Reshaping a minibinder against a GCN5-related N-acetyltransferase

The target was a GCN5-related N-acetyltransferase from Cyanobacteriota.

Target sequence: MTEWLEGYRLDRGSGGTKERDRLLDFMQQTYAELFPGGEFSYLENAIARFFSPETPLWWVQKSDETHWNPVAGLWLGSAIDQGTGARQAHILLLYVMPDHRRKGIGEALVRYAETWAKSRGDRQIGLQVFETNLPALGLYRTLGYETQSRWMTKSIDPAE

Starting binder: MNYIFEKEFKVNGKKYILRVDEEGYASVTDENGEEIEDIFPKDQKFSKEMIPLIWYLVQFYLMQ

Modelled complex:
């Protein structure tokens, strides 16, 4: 099926250099939106180090697009549920370009990730989302995701 | 040595500790205290905001 969502198609990535460059771009856009003025130079190295056939990519394009020009991406991997020790699926990145948001792409990508997780026998899918990412929090809550834990910090002065 | 992050985790039944120091350098040690080499690029520093990402990437790396 070439049309996964009306007006869009979902394609499995091959993981080539052009795709890894686009993944880097999407990750940088994600973090820049969340942390304006932040430094994210490590992202290129993280992709180079950790990307593998076991962390597959999917790309969303408009159905009428004739050249490779993704407007959204999904990068999946695995993690260990620290409470049970079981492998679970993990959403490493879900990014939708601003002009294509609020068209159902995000929900469709999450549901696809859930199908992928189930197809390989996982009983859980997880992700990490910053508290300031209100649109993503809303999406995941609507789709039935529950907070498993909280990553909490407090700024303190150095000891004298 | 002061750490901005230190957390124990398990992969395939083995214990590890991920640490990030005040300068942003990360390390992973196994249950014998021996560092797992080559997980992170040489001289790579991580900001606090990126620690949750590397937490999951390290787990995946060790699952291989």
């Amino acid at each position: 099926m070439t049309e996964w969502l009306e007006g869009y198609r979902l394609d499995r990535g091959s993981g080539g250099t052009k795709e890894r460059d686009r993944l880097l771009d999407f990750m940088q856009q994600t973090y820049a939106e969340l942390f304006p003025g932040g430094e994210f130079s490590y992202l290129e190295n993280a992709i180079a180090r950790f990307f593998s056939p076991e962390t597959p990519l999917w790309w969303v394009q408009k159905s009428d697009e004739t050249h490779w020009n993704p407007v959204a991406g999904l990068w999946l991997g695995s993690a260990i549920d620290q409470g049970t020790g079981a492998r679970q699926a993990h959403i490493l990145l879900l990014y939708v370009m601003p002009d294509h948001r609020r068209k159902g792409i995000g929900e469709a990508l999450v549901r696809y990730a859930e199908t992928w997780a189930k197809s390989r026998g996982d009983r859980q899918i997880g992700l990490q989302v910053f508290e300031t990412n209100l649109p993503a929090l809303g999406l995941y809550r609507t789709l039935g995701y529950e907070t498993q834990s909280r990553w909490m910090t407090k700024s303190i002065d150095p000891a004298e | 040595m002061n750490y901005i992050f230190e957390k124990e985790f398990k992969v395939n039944g083995k214990k590890y500790i991920l640490r990030v120091d005040e300068e942003g350098y990360a390390s992973v040690t196994d249950e014998n205290g021996e560092e797992i080499e080559d997980i992170f690029p040489k001289d790579q520093k991580f900001s606090k905001e990126m620690i949750p990402l590397i937490w999951y990437l390290v787990q995946f790396y060790l699952m291989q």

All structures and binding outcomes here are computed predictions, with no experiments behind them.

1. The first step was M50I+W55F. In the binder's helix, Met50 lay against the target's Tyr31, Phe40 and Tyr42, and Trp55 against its Trp151. The predicted effect on binding was about nil, so the starting design remained the incumbent, the best design so far. Ile50 traded Phe40 for Leu43, Phe55 found no lasting partner, and the binder's Ser47 gained a hydrogen bond to the target's Tyr42. Gains and losses may have cancelled.

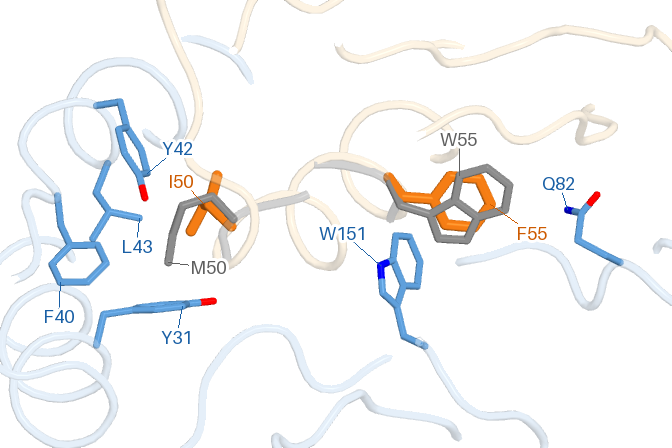
M50I+W55F with the target's Tyr31, Tyr42, Leu43 and Trp151, showing old side chains in gray, new ones in orange and target residues in blue. Here and below, any dashes link polar atoms that lie close in one sampled model; a bond that most other predictions lack is treated as absent in the text.

2. I51L+Q59N changed two helix residues: Ile51, which rested on the target's Trp151, and Gln59, which hydrogen-bonded to the backbone of its Ile80. Taken together, they appeared to disfavor predicted binding. The variant could not be placed reliably on the target. The shorter asparagine may have fallen short of that backbone, though either substitution could have been responsible.

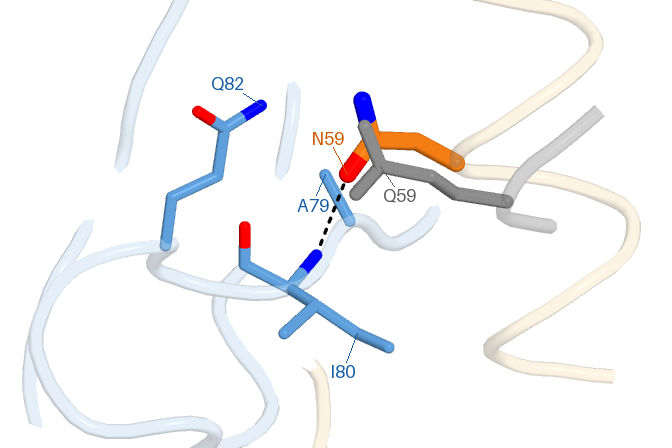
Q59N with the target's Ala79, Ile80 and Gln82.

3. Next came D38T+L53N. The binder's loop residue Asp38 made a backbone hydrogen bond to the target's Arg49, while Leu53, in the helix, grazed the target's Met27, Tyr31, Tyr42 and Leu43. The variant was predicted to lower affinity. No dependable binding mode emerged. A polar amide plausibly suited that greasy patch poorly, but its effect could not be separated from Thr38's.

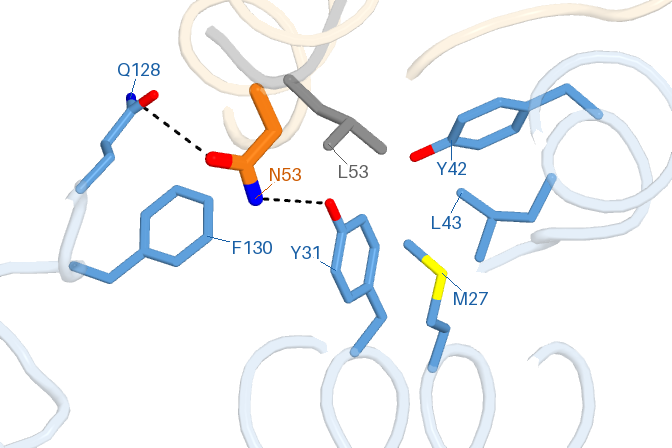
L53N with the target's Met27, Tyr31, Tyr42 and Leu43.

4. F60S removed a helix ring that leaned on the target's Glu54, Thr55 and Ser78. Compared with the incumbent, this binder showed a gain in predicted affinity and took its place. Ser60 hydrogen-bonded to the backbone of Ser78 through both its side chain and its own backbone. The binder's Ile39 and Phe40 also reached the target's Phe50, and Leu53 its Met27, although Trp55 left Trp151. A small polar residue probably let the helix settle closer to the target's strand.

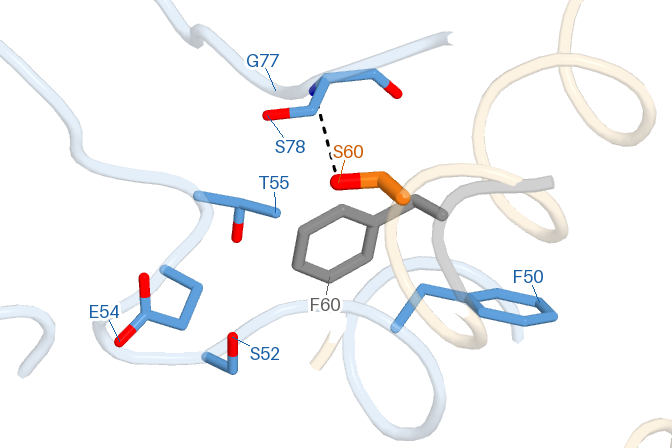
F60S with the target's Glu54, Thr55 and Ser78.

5. K10S+Q59R altered Lys10, on the binder's first strand, whose backbone bonded to the target's Gln82, and Gln59, which touched the target's Ala79 and bonded to Ile80. The computed effect on binding was strongly unfavorable. With no trustworthy complex to inspect, the cause stayed uncertain, but arginine may have been too long to reproduce glutamine's hydrogen bond.

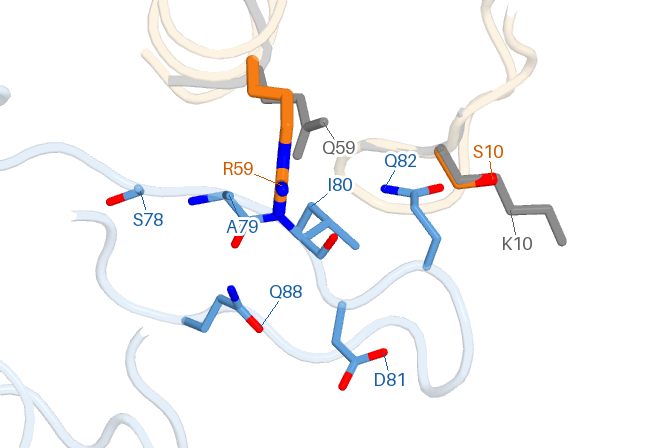
K10S+Q59R laid onto the earlier design's pose, with the target's Ala79, Ile80 and Gln82.

6. V11R replaced a binder strand residue that only brushed the target's Ile80. On its own, it appeared to disfavor binding in the model. Arg11 touched Ile80 just as lightly, and the hydrogen bond from the binder's Ser47 to the target's Tyr42 appeared. These contacts did not explain the decline.

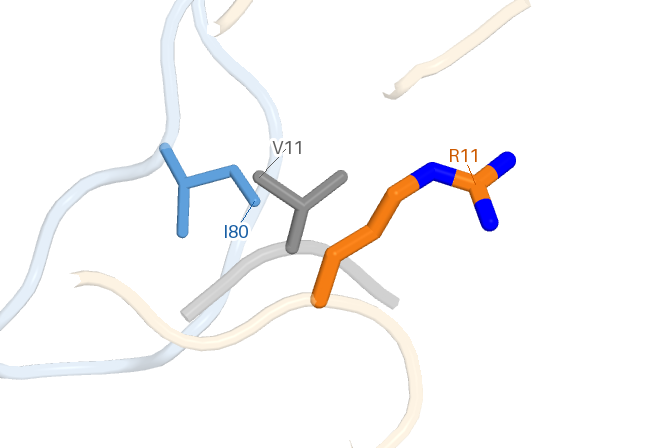
V11R with the target's Ile80.

7. E49G removed a helix side chain that lay against the target's Phe35. The variant came out as affinity-lowering in the prediction. Gly49 merely skimmed the target's Phe130, and the binder's Met50 lost the target's Phe40. Glutamate's carbon chain had probably provided useful packing, and glycine also tends to loosen helices.

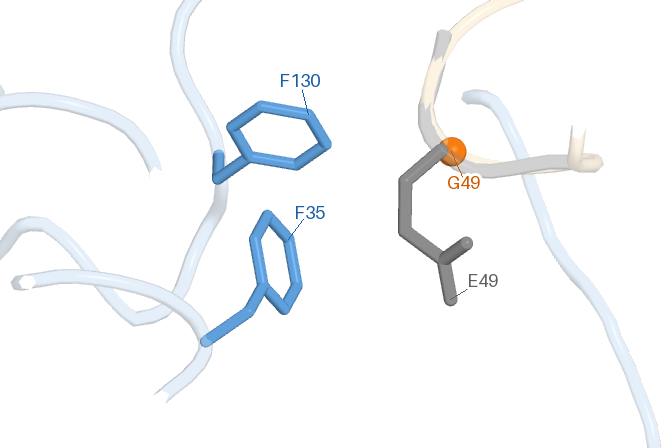
E49G with the target's Phe35 and Phe130.

8. E22K+L57F paired a loop position that had no regular target contact with the helix's Leu57, nestled against the target's Phe50, Trp75 and Leu92. Relative to the incumbent, this binder lost predicted affinity. Lys22 stayed out of the interface. Phe57 added the target's Ala46, but the binder's Ile39, Met50 and Leu53 lost their contacts with the target's Phe50, Phe40 and Met27, respectively. The ring may have displaced its neighbors, although the charge reversal could also have mattered.

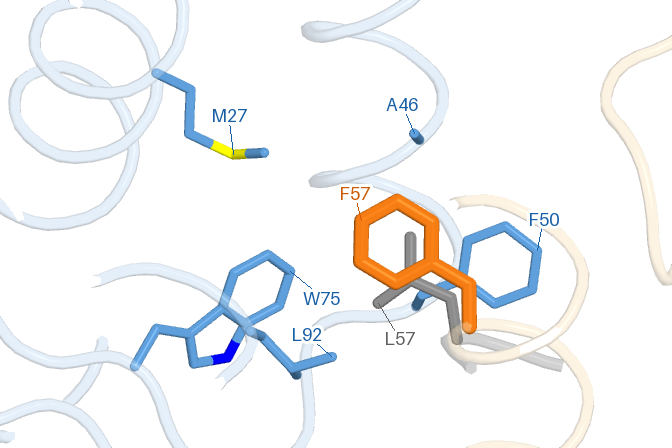
L57F with the target's Ala46, Phe50, Trp75 and Leu92.

9. D38E lengthened the loop residue whose backbone bonded to the target's Arg49. The expected effect on binding was essentially neutral, and the incumbent stayed. Glu38 kept the bond and also lay against Arg49, while the binder's Ser47 gained its bond to Tyr42 and Met50 lost the target's Phe40. A backbone bond can presumably be supplied by either acid.

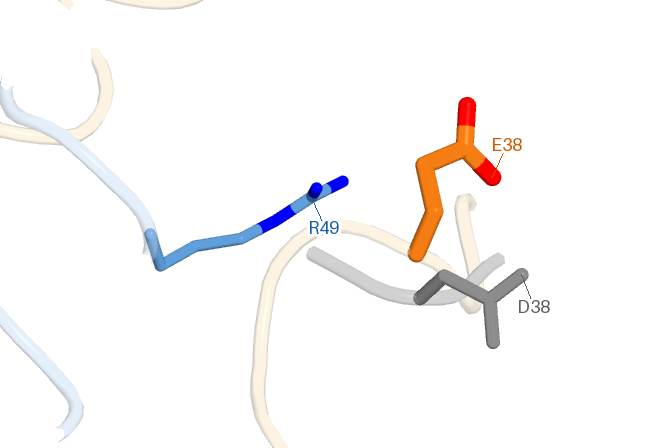
D38E with the target's Arg49.

10. K10I+M50I revisited the binder's Lys10, backbone-bonded to the target's Gln82, and Met50, set against its Tyr31, Phe40 and Tyr42. The pair appeared to favor predicted binding and was carried forward. Ile10 kept the bond, Ile50 again exchanged Phe40 for Leu43, and the binder's Ser47 bonded to Tyr42, though Ser60 lost its backbone-to-backbone link. Isoleucine suits both strands and hydrophobic patches, but neither substitution was tried alone, and M50I had been part of a neutral pair in step 1.

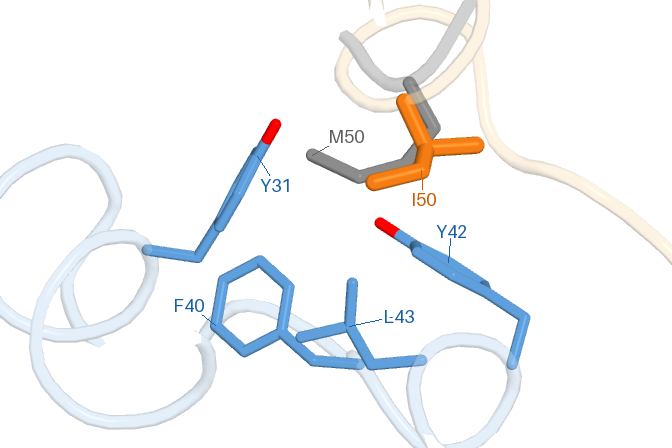
M50I with the target's Tyr31, Phe40, Tyr42 and Leu43.

11. L57W changed the helix leucine that sat among the target's Phe50, Trp75 and Leu92. The variant was predicted to lower affinity sharply. Trp57 left Trp75 and Leu92 for Tyr42, Leu43 and Ala46. Despite new contacts elsewhere, the binder's Ile39 and Ser47 lost their hydrogen bonds to the target's Arg49 and Tyr42. The indole was probably too large for leucine's niche.

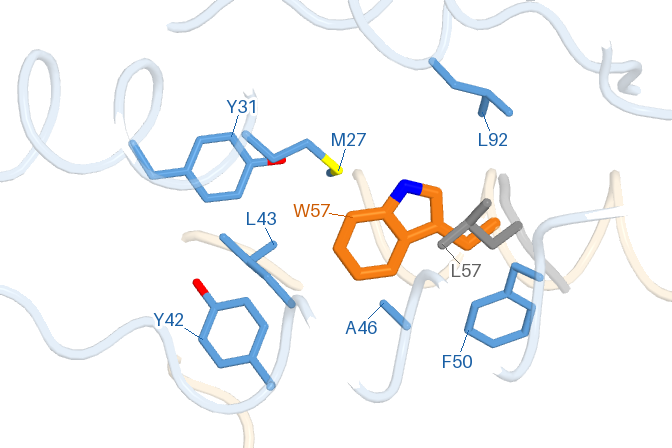
L57W with the target's Tyr42, Leu43, Ala46, Phe50 and Leu92.

12. F9Y+Q59M involved the binder's strand residue Phe9, in faint contact with the target's Gln82, and Gln59, bonded to the backbone of its Ile80. Against the incumbent, this binder showed a large loss of computed affinity. No convincing complex was found. Methionine cannot donate glutamine's side-chain hydrogen bond, a possible reason: every variant that replaced Gln59 lost its defined pose, though each carried a second substitution.

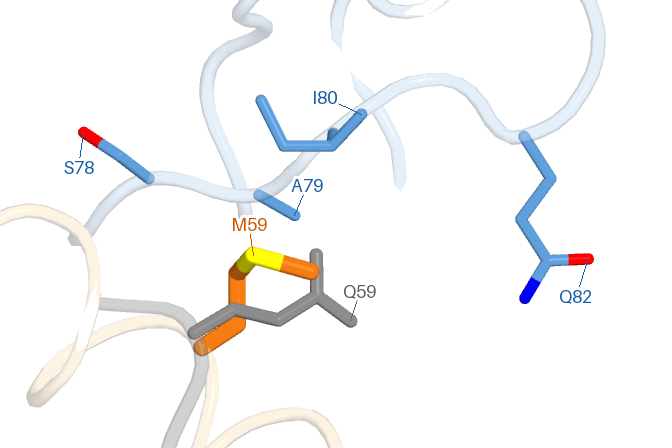
Q59M with the target's Ala79, Ile80 and Gln82.

13. P52Y+M63F put rings at two helix positions. Pro52 had touched the target's Gln128 and Trp151, and Met63 its Ser78, Ala79, Ile80 and Arg87. The predicted effect on binding was unfavorable. Tyr52 kept proline's partners, but the binder's Ile51 lost Trp151, and Phe63 gave up Ser78 and Ala79. Although the binder's Val11 gained Ile80, one or both rings may have been too bulky to sit closely.

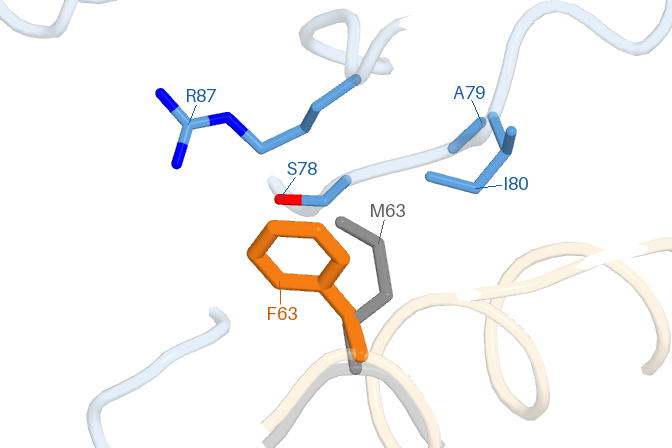
M63F with the target's Ser78, Ala79, Ile80 and Arg87.

14. E37D shortened a binder loop residue at the fringe of the target's Arg49. By itself, it appeared neutral for modelled binding and was not kept. Asp37 had no consistent target contact, while the binder's Val11 picked up the target's Ile80. Such a marginal position probably had little to lose.

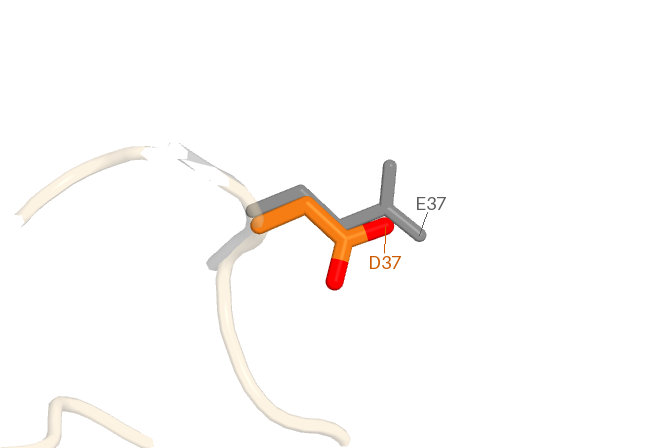
E37D, with no target residue close enough to be drawn.

15. Y56A trimmed a helix residue that covered the target's Ala79 and His90. The variant was computed to be affinity-lowering. Ala56 still touched His90 but no longer reached Ala79, suggesting that the ring had filled space a methyl group could not.

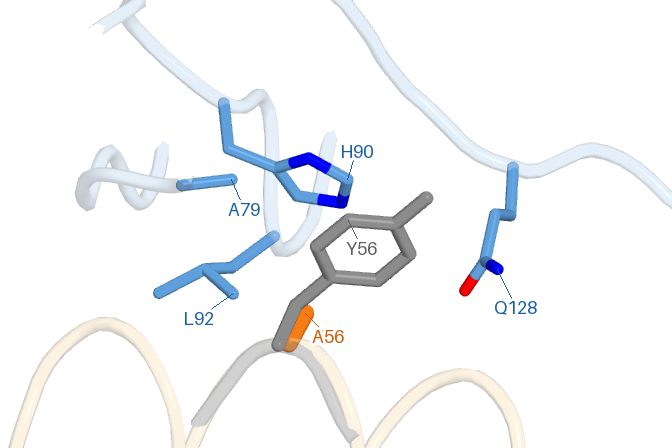
Y56A with the target's Ala79 and His90.

16. L57F+Y61E changed Leu57, in its niche by the target's Phe50, Trp75 and Leu92, and the helix's Tyr61, which touched Phe50 and hydrogen-bonded to the target's Arg49. Compared with the incumbent, predicted affinity fell steeply. Phe57 kept leucine's partners, and Glu61 formed a salt bridge with Arg49. However, the binder's residues 58 and 61 both left Phe50, Leu53 left Met27, and Ser60 lost its bond to Ser78. The charge pair apparently could not offset these losses, though blame could not be divided between the substitutions.

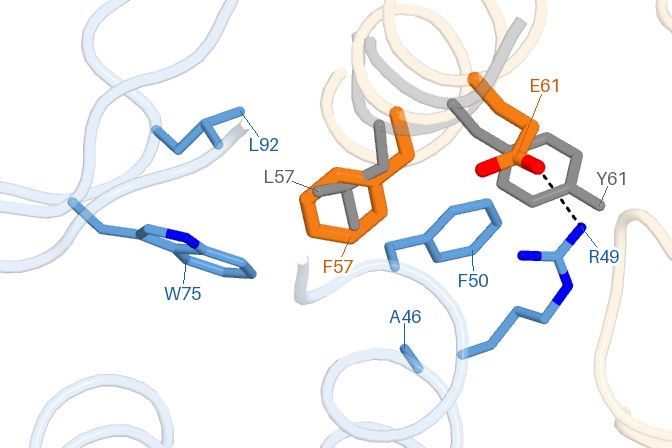
L57F+Y61E with the target's Arg49, Phe50, Trp75 and Leu92.

17. L53R introduced a charge where the binder's helix met the target's Met27. The modelled effect on binding was severely unfavorable. Arg53 hydrogen-bonded to the target's Tyr31 and Gln128, but the binder's Ser47 lost its bond to Tyr42, Ile50 left Leu43, and Pro52 left Gln128. As with the asparagine in step 3, a polar group seemed out of place in this hydrophobic patch, even with new bonds.

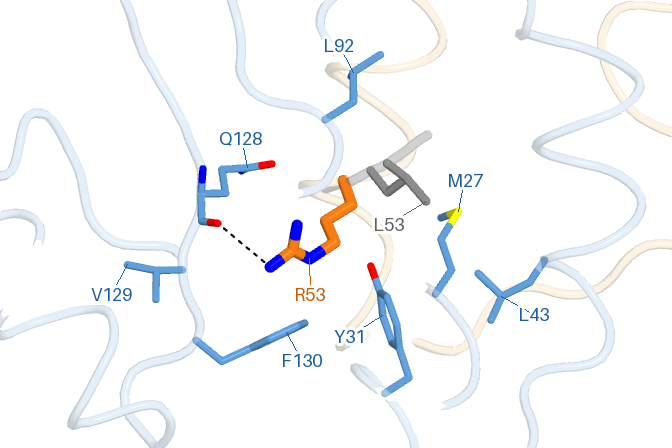
L53R with the target's Met27, Tyr31, Leu43 and Gln128.

18. M63L changed the late helix residue that lay along the target's Ser78, Ala79, Ile80 and Arg87. Taken alone, it appeared to favor predicted binding, and the variant became the incumbent. Leu63 let go of Arg87 but kept the rest, the binder's Val11 reached Ile80, and Ser60 regained its backbone-to-backbone bond with Ser78. Compact leucine probably fitted this strand better than methionine or the phenylalanine of step 13.

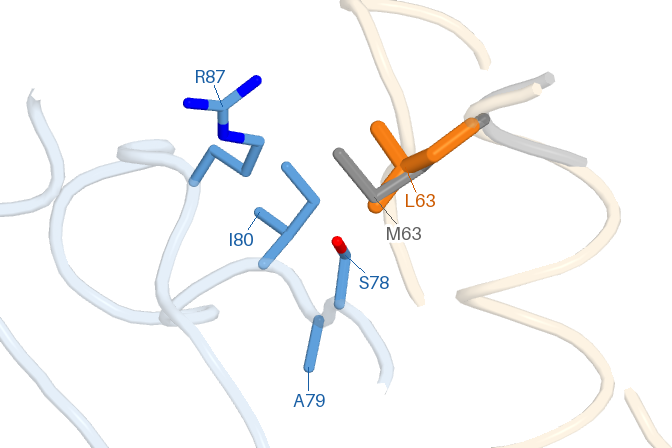
M63L with the target's Ser78, Ala79, Ile80 and Arg87.

19. I39L+P41D altered a binder loop. Ile39 touched the target's Phe50 and made a backbone bond to its Arg49, while Pro41 rested on Asn45 and Arg49. The variant was predicted to enhance affinity and was kept. Leu39 retained only Phe50, and Asp41 just grazed Asn45. Elsewhere, the binder's Ser47 traded packing on Tyr42 for a backbone bond to it, and Leu53 reached the target's Tyr31. The loop may have relaxed, but the local contacts did not explain the gain or single out either substitution.

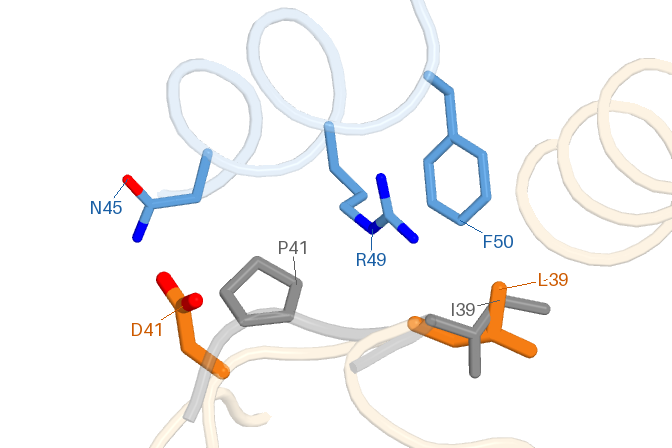
I39L+P41D with the target's Asn45, Arg49 and Phe50.

That variant was the best overall. It carried K10I+I39L+P41D+M50I+F60S+M63L and was predicted to bind far better than the start, with a confidently modelled interface.

Final binder: MNYIFEKEFIVNGKKYILRVDEEGYASVTDENGEEIEDLFDKDQKFSKEIIPLIWYLVQSYLLQ

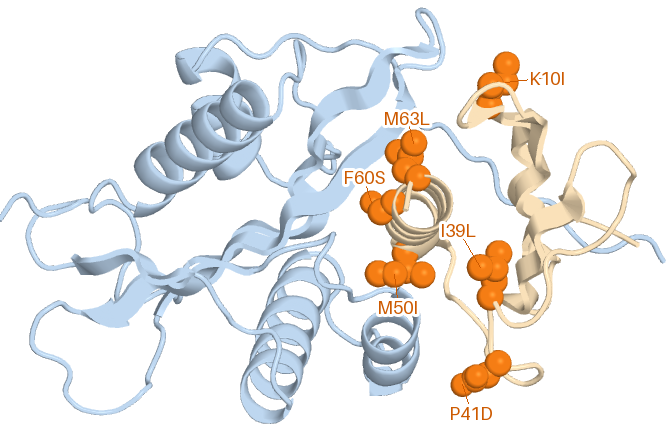
The final complex, with the target in pale blue, the binder in pale orange and side chains that differ from the start as orange spheres.

For this target, the predictions favored a helix with moderately sized hydrophobic side chains at its center: binder Ile50 and Leu53 against the target's Met27, Tyr31, Tyr42 and Leu43, and Leu57 against its Phe50, Trp75 and Leu92. Along the target's Ser78 to Ile80 strand, they favored a small hydrogen-bonding serine at binder position 60 and leucine at 63, with Gln59 retained to bond to the backbone. The binder's Tyr56 and Glu49 were worth keeping for their packing, as probably was Tyr61 on the target's Phe50. The binder's loop added support at the target's Tyr42, Arg49 and Phe50, and accepted either acid at positions 37 and 38.

The predictions argued against arginine at binder positions 11 and 53, tryptophan at 57, and stripping the side chains from 49 or 56. Evidence from paired substitutions also counted, less firmly, against replacing Gln59, against asparagine at 53 or glutamate at 61, and against rings at 52, 57 and 63. New hydrogen bonds or salt bridges did not rescue variants that disturbed the hydrophobic packing.